Client: What is the target, and how firm is what you can tell me about it?

Consultant: It is a DUF4352 domain-containing protein from unclassified Betaproteobacteria, and the chain may be just one domain of it. Every structure and every outcome we discuss is computed, not measured, so whether any of these designs really binds is unknown.

Client: These are the two starting sequences.
Target: MASAQPLPSRSSDAAGVTVTVKSLGLTPGAKTWDFEIAMNTHTQTLDQDLARVSVLVDDGGKQYTPSAWKGDHPGGHHRKGVLQFAPVPGNPKSLELRIQGIGTPEVRVFAWTLR
Starting binder, a 94-residue minibinder: RQAEIQRLLDEYYAQADAALLDLYFNGGGDELTPEQQRELEEDEAEFNRLFAEAKARGELTPEQIKVMRDDMRDNPYVALAYGKAYVEFFREIL

Predicted structure:
Amino acid sequence: MASAQPLPSRSSDAAGVTVTVKSLGLTPGAKTWDFEIAMNTHTQTLDQDLARVSVLVDDGGKQYTPSAWKGDHPGGHHRKGVLQFAPVPGNPKSLELRIQGIGTPEVRVFAWTLR
Amino acid sequence: RQAEIQRLLDEYYAQADAALLDLYFNGGGDELTPEQQRELEEDEAEFNRLFAEAKARGELTPEQIKVMRDDMRDNPYVALAYGKAYVEFFREIL
């Protein structure tokens, strides 16, 4: 009953940078929960350390920091990779991925309902 | 003039951005197919020729030159998506 199915992709288009997030599934027994992230721009260099500017938030408001970023190094105008977290305990009802500092002071919020 | 060139370039960017996202999330493998590799090689050659001509005519700003050069030096999926778009763009403005 957990969200083993792929999550719908989410997009944020702000400050000339489009950030797209997709996950293939967040299985409670997995070693990591993986979010595929693509960032595309034509106006600026993408210099952010995604592991340092991202948090995952459960339906109780608890925050979790990434365990790894496995993707393109900072720089360039197009970056893709996987942002990894340890599985969130407690079979959460919903999740928000929050990413800050991508061309704007406002936080980009990507939300999913898991159950 | 430059505003019009940029407006046209933005139209090609929209097509390339969509193509890149499709490759990133729906492309399947870590490598280009043989057909995609052939297309990339053809478009890279044509890009290099047209890019040099556009620069020589003064049609591109330093910022446009940097972005285009960076895209073509990026990973193969980026180069495939934007190389095709840049070739079509150049053929329209030159």
């Amino acid at each position: 009953m957990a969200s083993a199915q792929p999550l719908p992709s989410r997009s944020s288009d702000a400050a000339g940078v489009t950030v797209t997030v997709k996950s293939l599934g967040l299985t409670p027994g997995a070693k990591t929960w993986d979010f595929e992230i693509a960032m595309n721009t034509h106006t600026q260099t993408l210099d952010q350390d995604l592991a340092r500017v991202s948090v995952l938030v459960d339906d109780g408001g608890k925050q979790y920091t990434p365990s790894a970023w496995k993707g393109d190094h900072p720089g360039g105008h197009h970056r893709k990779g996987v942002l990894q977290f340890a599985p969130v305990p407690g079979n959460p009802k919903s999740l928000e991925l929050r990413i800050q500092g991508i061309g704007t002071p406002e936080v980009r919020v990507f939300a999913w309902t898991l159950r | 003039r430059q505003a019009e060139i940029q407006r046209l370039l933005d139209e090609y960017y929209a097509q390339a951005d969509a193509a890149l996202l499709d490759l990133y999330f729906n492309g399947g493998g870590d490598e280009l197919t043989p057909e995609q590799q052939r297309e990339l090689e053809e478009d890279e050659a044509e890009f290099n020729r047209l890019f040099a001509e556009a620069k020589a005519r003064g049609e591109l700003t330093p910022e446009q030159i940097k972005v285009m050069r960076d895209d073509m030096r990026d990973n193969p999926y980026v180069a495939l998506a934007y190389g095709k778009a840049y070739v079509e763009f150049f053929r329209e403005i030159l």
Where on the target does the binder sit, and what holds it there?

Consultant: The site is mostly strand: target residues Thr18, Thr20, Lys22, Glu36, Ile37, Ala38, Asn40, His78 and Lys80, with Ser9, Thr41, His42 and His77 in loops. The binder's helix 1 covers much of it. Its Tyr13 and Asp17 meet target His42, Asp17 through a hydrogen bond as well. Its Leu20 lies on His78, Tyr24 on Ala38 and Lys80, and Phe25 across Thr20, Lys22, Glu36 and Ala38. From helix 3, binder Val67 and Asp70 rest on His77, while Asp71 hydrogen-bonds to His78. From helix 4, binder Val78 touches His78, and Tyr82 touches both His42 and His78.

Client: The first step is N26Y, on helix 1. If the current lead acquires it, which way would binding move?

Consultant: Probably nowhere; the prediction stays flat, and the lead is unchanged. Asn26 only grazes target Lys22, and Tyr26 does the same. The larger aromatic ring finds no new partner, which may be why little changes.

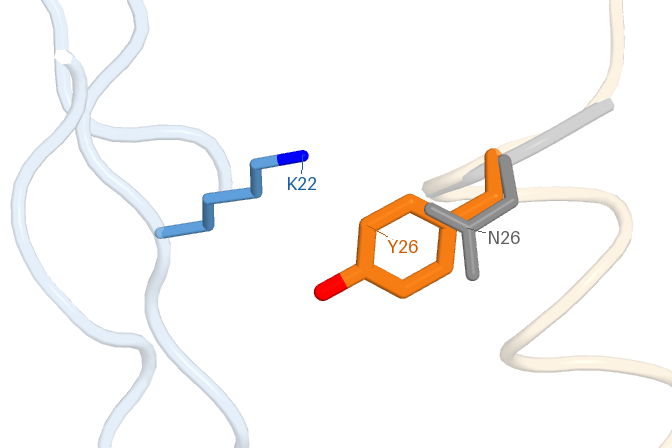
N26Y beside target Lys22, with the old side chain in gray, the new one in orange and the target's residues in blue. In every panel, a dashed line is a polar contact in that particular model; the text goes by what most predictions agree on, which may be fewer bonds.

Client: Next is L21H, also on helix 1. Would the complex be more or less stable?

Consultant: Less stable, by the prediction, so Leu21 stays. Leu21 has light contact with target Thr20, Ala38 and Asn40. With His21 the model no longer places the binder with confidence, so no new contacts can be read. A likely reason is that histidine is more polar than the leucine it replaces.

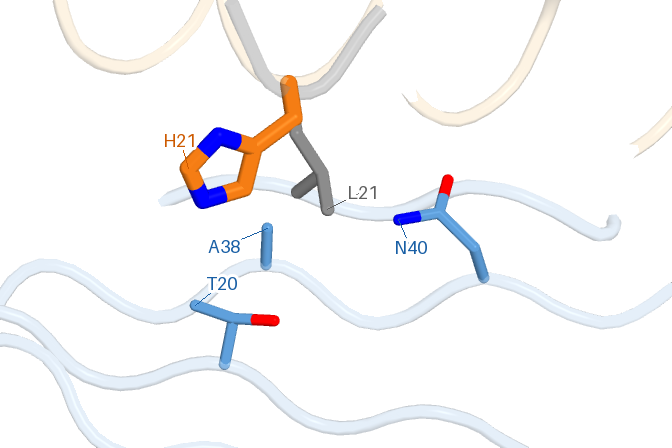
L21H, shown with target residues Thr20, Ala38 and Asn40.

Client: Then Y24F, a replacement that removes one hydroxyl from helix 1. A gain or a loss for binding, in your view?

Consultant: Seemingly a gain, as predicted, and Phe24 joins the current lead. The ring still lies on target Ala38 and Lys80, and the residue's backbone now hydrogen-bonds to Lys80. Elsewhere, binder Val67 lets go of His77. Perhaps the hydroxyl was a polar group with no partner here, since it made no listed hydrogen bond.

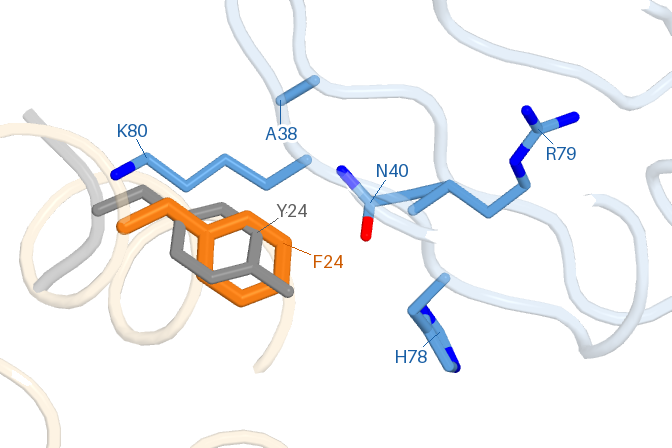
Y24F, with target residues Ala38, Asn40, His78, Arg79 and Lys80 drawn.

Client: Does binding survive Y13R, near the start of helix 1?

Consultant: No, it is predicted to weaken, and Tyr13 is kept. Tyr13 packs against target His42, and no dependable pose comes back with Arg13. The inference is that a charged, non-aromatic side chain is a poor stand-in for a ring against this histidine.

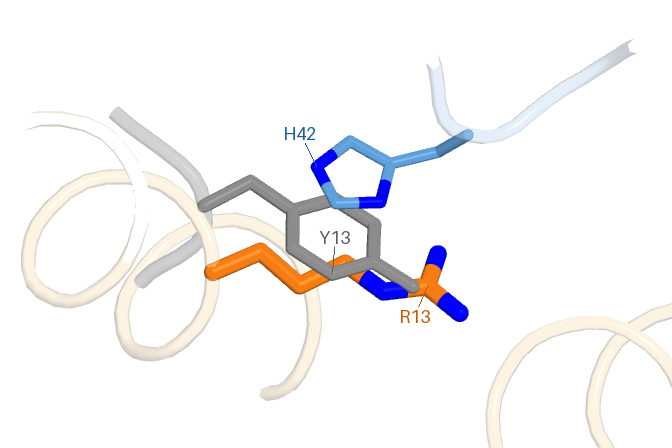
Y13R at target His42.

Client: Now three replacements at once: D17Y/F24S on helix 1 and Y82T on helix 4. How is the favourability of binding affected?

Consultant: It goes down, and by a large margin in the prediction; the lead stands. Before the step, Asp17 hydrogen-bonds to target His42, Phe24 covers Ala38 and Lys80, and Tyr82 packs on His42 and His78. Afterwards none of the three has a trustworthy placement. Two aromatic rings and an acid disappear together, which plausibly costs a lot, but the step cannot say which loss matters most.

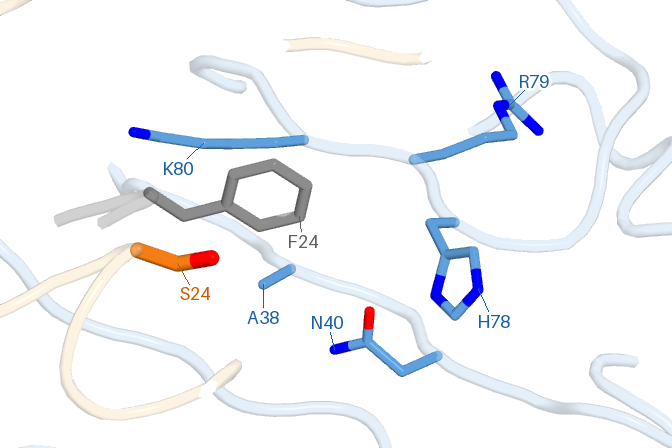
F24S from the triple replacement, with target residues Ala38, Asn40, His78, Arg79 and Lys80.

Client: F25A is next, cutting a helix 1 side chain down to a single methyl group. Is it an improvement over the current lead?

Consultant: No, it's a large step backward in the prediction, and Phe25 remains. That ring spans target Thr20, Lys22, Glu36 and Ala38. With Ala25 the model loses its confident pose. Alanine is probably too small to cover the same patch.

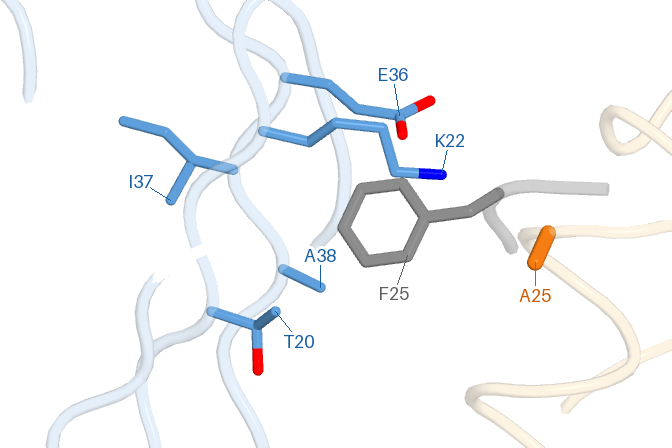
F25A, with target residues Thr20, Lys22, Glu36, Ile37 and Ala38.

Client: Suppose the lead takes on Y82K, on helix 4. Which direction would binding move?

Consultant: Downward, most likely, so Tyr82 stays. Tyr82 sits on target His42 and His78, and Lys82 leaves no pose firm enough to read. Lysine gives up the aromatic ring and brings a positive charge, which likely suits a pair of histidines less well.

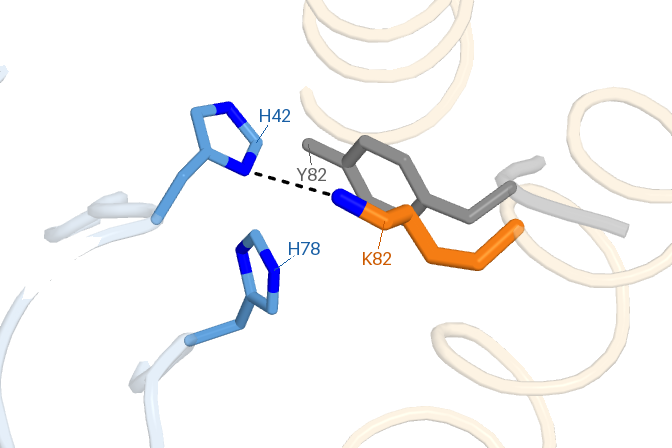
Y82K, shown against target His42 and His78.

Client: On helix 3, V67M swaps one nonpolar side chain for a longer one. More stable, or less?

Consultant: More stable, as modelled, and Met67 enters the current lead. In the lead before this step, Val67 packs only on target His42; Met67 packs on both His42 and His77. The added length of methionine is the natural explanation for the wider reach.

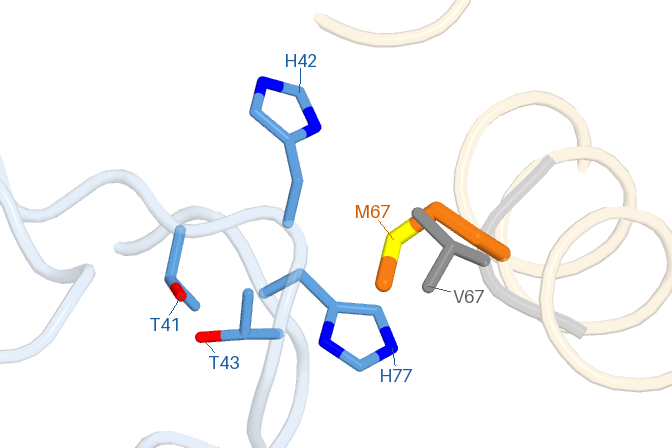
V67M near target residues Thr41, His42, Thr43 and His77.

Client: F24Y puts the original tyrosine back on helix 1, now with Met67 present. Gain or loss?

Consultant: Seemingly a loss, by the prediction, so Phe24 is retained. Tyr24 packs on the same target residues, Ala38 and Lys80, so its own contacts do not explain the drop. Elsewhere, binder Leu20 comes away from His78, and Asp70 loses a hydrogen bond to His77. The result mirrors the earlier exchange, and an unpartnered hydroxyl remains a possible reason.

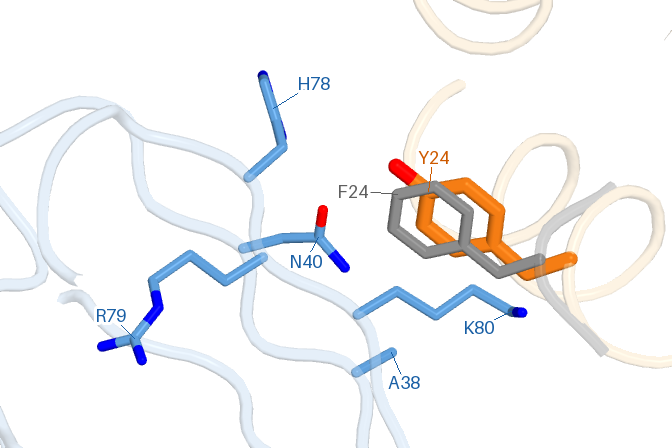
F24Y, with target residues Ala38, Asn40, His78, Arg79 and Lys80 drawn.

Client: Another combined step: Y13L on helix 1, D71Y on helix 3 and Y82Q on helix 4. Does binding come through it?

Consultant: No, the prediction weakens greatly, and the lead is unchanged. Tyr13 packs on target His42, Asp71 hydrogen-bonds to His78, and Tyr82 packs on both histidines. The model cannot settle on a pose once all three are replaced. Losing two rings and an acid beside histidines is a reasonable suspect, though the blame cannot be divided.

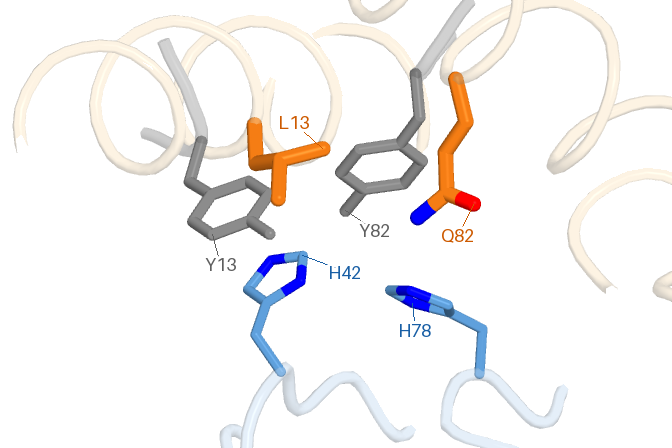
Y13L and Y82Q from the triple replacement, with target His42 and His78.

Client: Back to position 25 on helix 1, this time with F25K. What happens to the favourability of binding?

Consultant: It goes down steeply, as computed, and Phe25 is kept. This time there is a readable pose, but it has shifted. Lys25 touches only target Ser9, giving up Thr20, Lys22, Glu36 and Ala38. Neighboring Phe24 gains packing on Thr20 and Lys22 and a backbone hydrogen bond to Lys22, while Leu20 loses His78 and Asp70 loses His77. A charged chain probably cannot replace the nonpolar cover that phenylalanine gives.

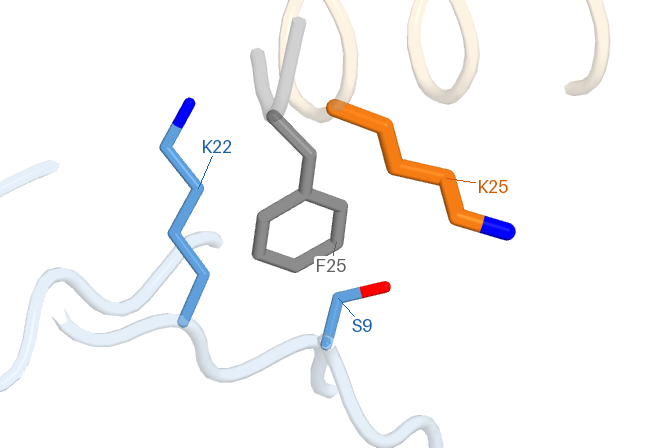
F25K with target residues Ser9 and Lys22, the old binder laid onto the new pose.

Client: Three more together: Y13W/L21I on helix 1 and Y82H on helix 4. Is that variant better than the current lead?

Consultant: Yes, a predicted improvement, and all three are carried forward. Trp13 stays on target His42. Ile21 now packs on Thr20, where Leu21 had only light contacts. His82 hydrogen-bonds to His42 and still packs on His78. Binder Asp17 trades its hydrogen bond to His42 for packing on Asn40. One plausible reason is that positions 13 and 21 keep their aromatic and nonpolar character, but the gain belongs to the set, not to any one member.

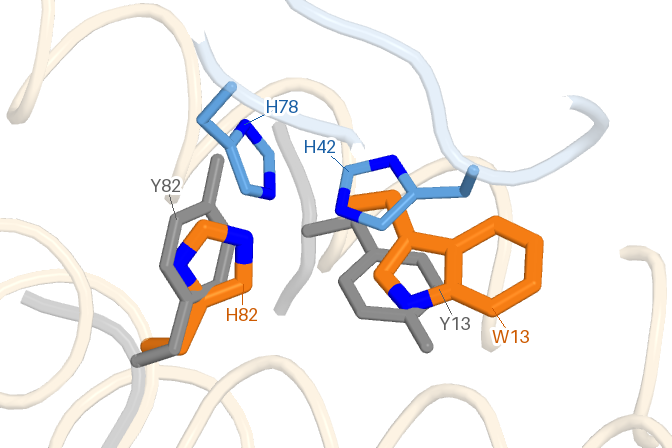
Y13W and Y82H from the triple replacement, with target His42 and His78.

Client: W13I then tests that new tryptophan alone. Where does binding go?

Consultant: Downward, most likely, and a long way, so Trp13 stays. Trp13 packs on target His42; Ile13 leaves no confident placement. Isoleucine is nonpolar but has no ring, which suggests that aromatic character matters here.

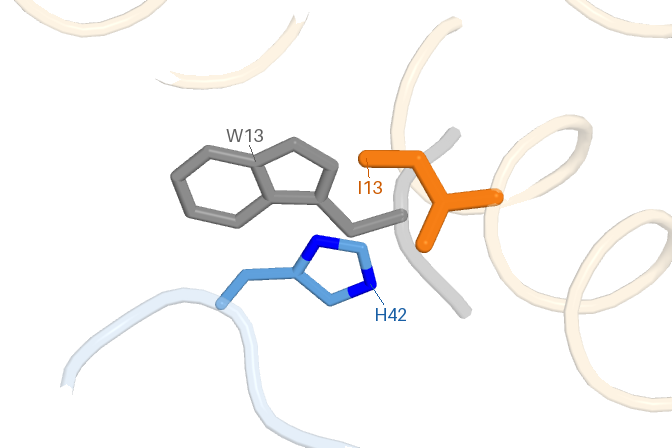
W13I at target His42.

Client: F25I replaces the helix 1 phenylalanine with a smaller, branched side chain. Is the complex more or less stable?

Consultant: More stable, in the prediction, and Ile25 joins the lead. Ile25 packs on target Ser9 and Thr20, and its backbone hydrogen-bonds to Lys22. Around it, Asp17 regains its hydrogen bond to His42, Ile21 adds Thr18 and Phe24 adds Thr20, though His82 no longer packs on His78. Isoleucine may be small enough to let its neighbors settle closer while staying nonpolar.

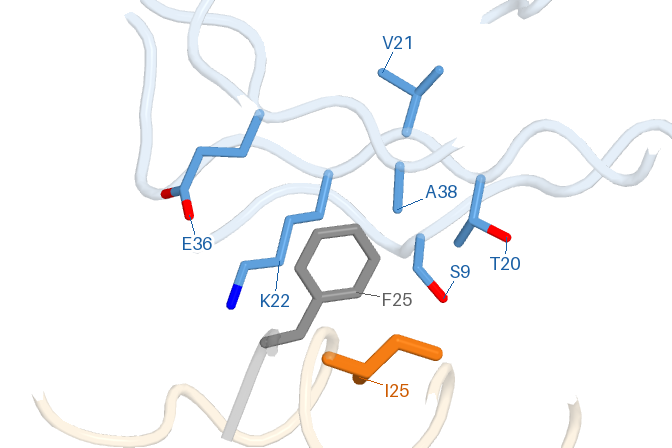
F25I, with target residues Ser9, Thr20, Val21, Lys22, Glu36 and Ala38.

Client: Now W13R/I21R on helix 1 with H82I on helix 4. Gain or loss?

Consultant: Seemingly a loss, and a large one as predicted; the lead stands. Trp13 packs on target His42, Ile21 on Thr18 and Thr20, and His82 both packs on and hydrogen-bonds to His42. None of the replacements has a reliable pose. Two new positive charges in place of nonpolar side chains are a likely burden, but the three effects cannot be separated.

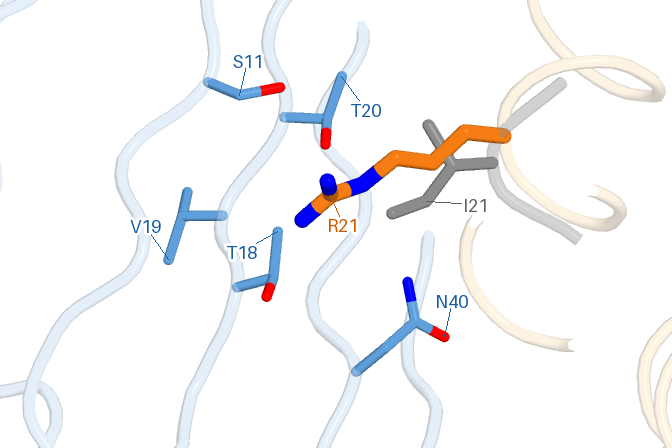
I21R from the triple replacement, laid onto the earlier design's pose, with target residues Ser11, Thr18, Val19, Thr20 and Asn40.

Client: And L20N, on helix 1. Does binding survive it intact?

Consultant: Yes, intact in the prediction, but no better, so Leu20 stays. Leu20 packs on target His78, whereas Asn20 hydrogen-bonds to Asn40. A nonpolar contact is exchanged for a polar one, and the two may roughly balance.

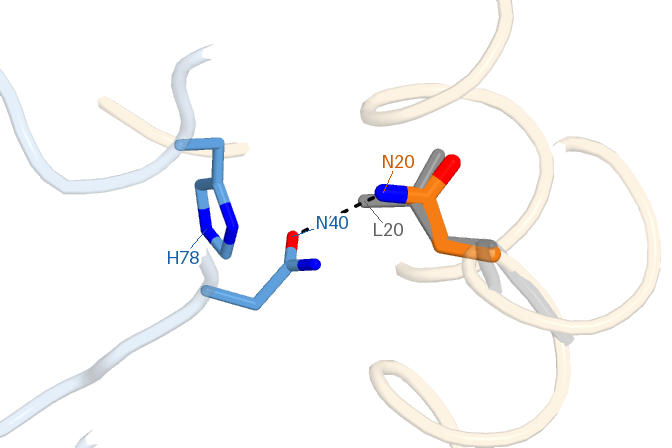
L20N, with target residues Asn40 and His78.

Client: Which design ends up best, then?

Consultant: The lead that took on Ile25. It differs from the start by Y13W/L21I/Y24F/F25I/V67M/Y82H and is predicted to bind far better, with a confident modelled interface.
Final binder: RQAEIQRLLDEYWAQADAALIDLFINGGGDELTPEQQRELEEDEAEFNRLFAEAKARGELTPEQIKMMRDDMRDNPYVALAHGKAYVEFFREIL

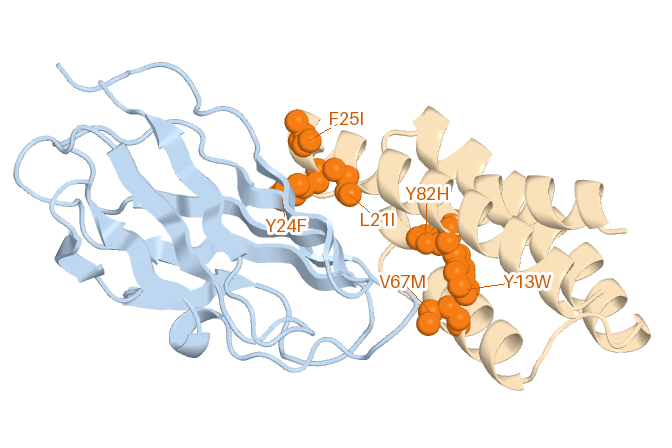
The whole final complex, with the target in pale blue, the binder in pale orange and the side chains that differ from the start as orange spheres.

Client: So what does this target want from a binder?

Consultant: The predictions favor a nonpolar helix 1 face with aromatic rings at chosen points. Position 25 wants a mid-sized nonpolar side chain: isoleucine beats phenylalanine, while alanine and lysine both fall far behind. Position 24 prefers phenylalanine to tyrosine, tested in both directions. Position 13, on target His42, wants a ring, since arginine and isoleucine each fail alone. Tryptophan's edge over tyrosine is less certain because it arrived in company.

Position 21 suits a nonpolar residue. Histidine loses there, and isoleucine's benefit was never isolated. Position 67 favors methionine over valine, reaching His42 and His77. At position 82, histidine sits in the best design but came with two other replacements; lysine alone does worse than tyrosine. Positions 20 and 26 look tolerant of the single changes tried.

Binder Asp17 and Asp71 hydrogen-bond to the target's histidines in the final model. Keeping them seems prudent, though they were replaced only within failing combinations. Above all, avoid adding positive charge at 13, 25 or 82: each such replacement, made alone, is predicted to weaken binding, on a site that already carries Lys22 and Lys80.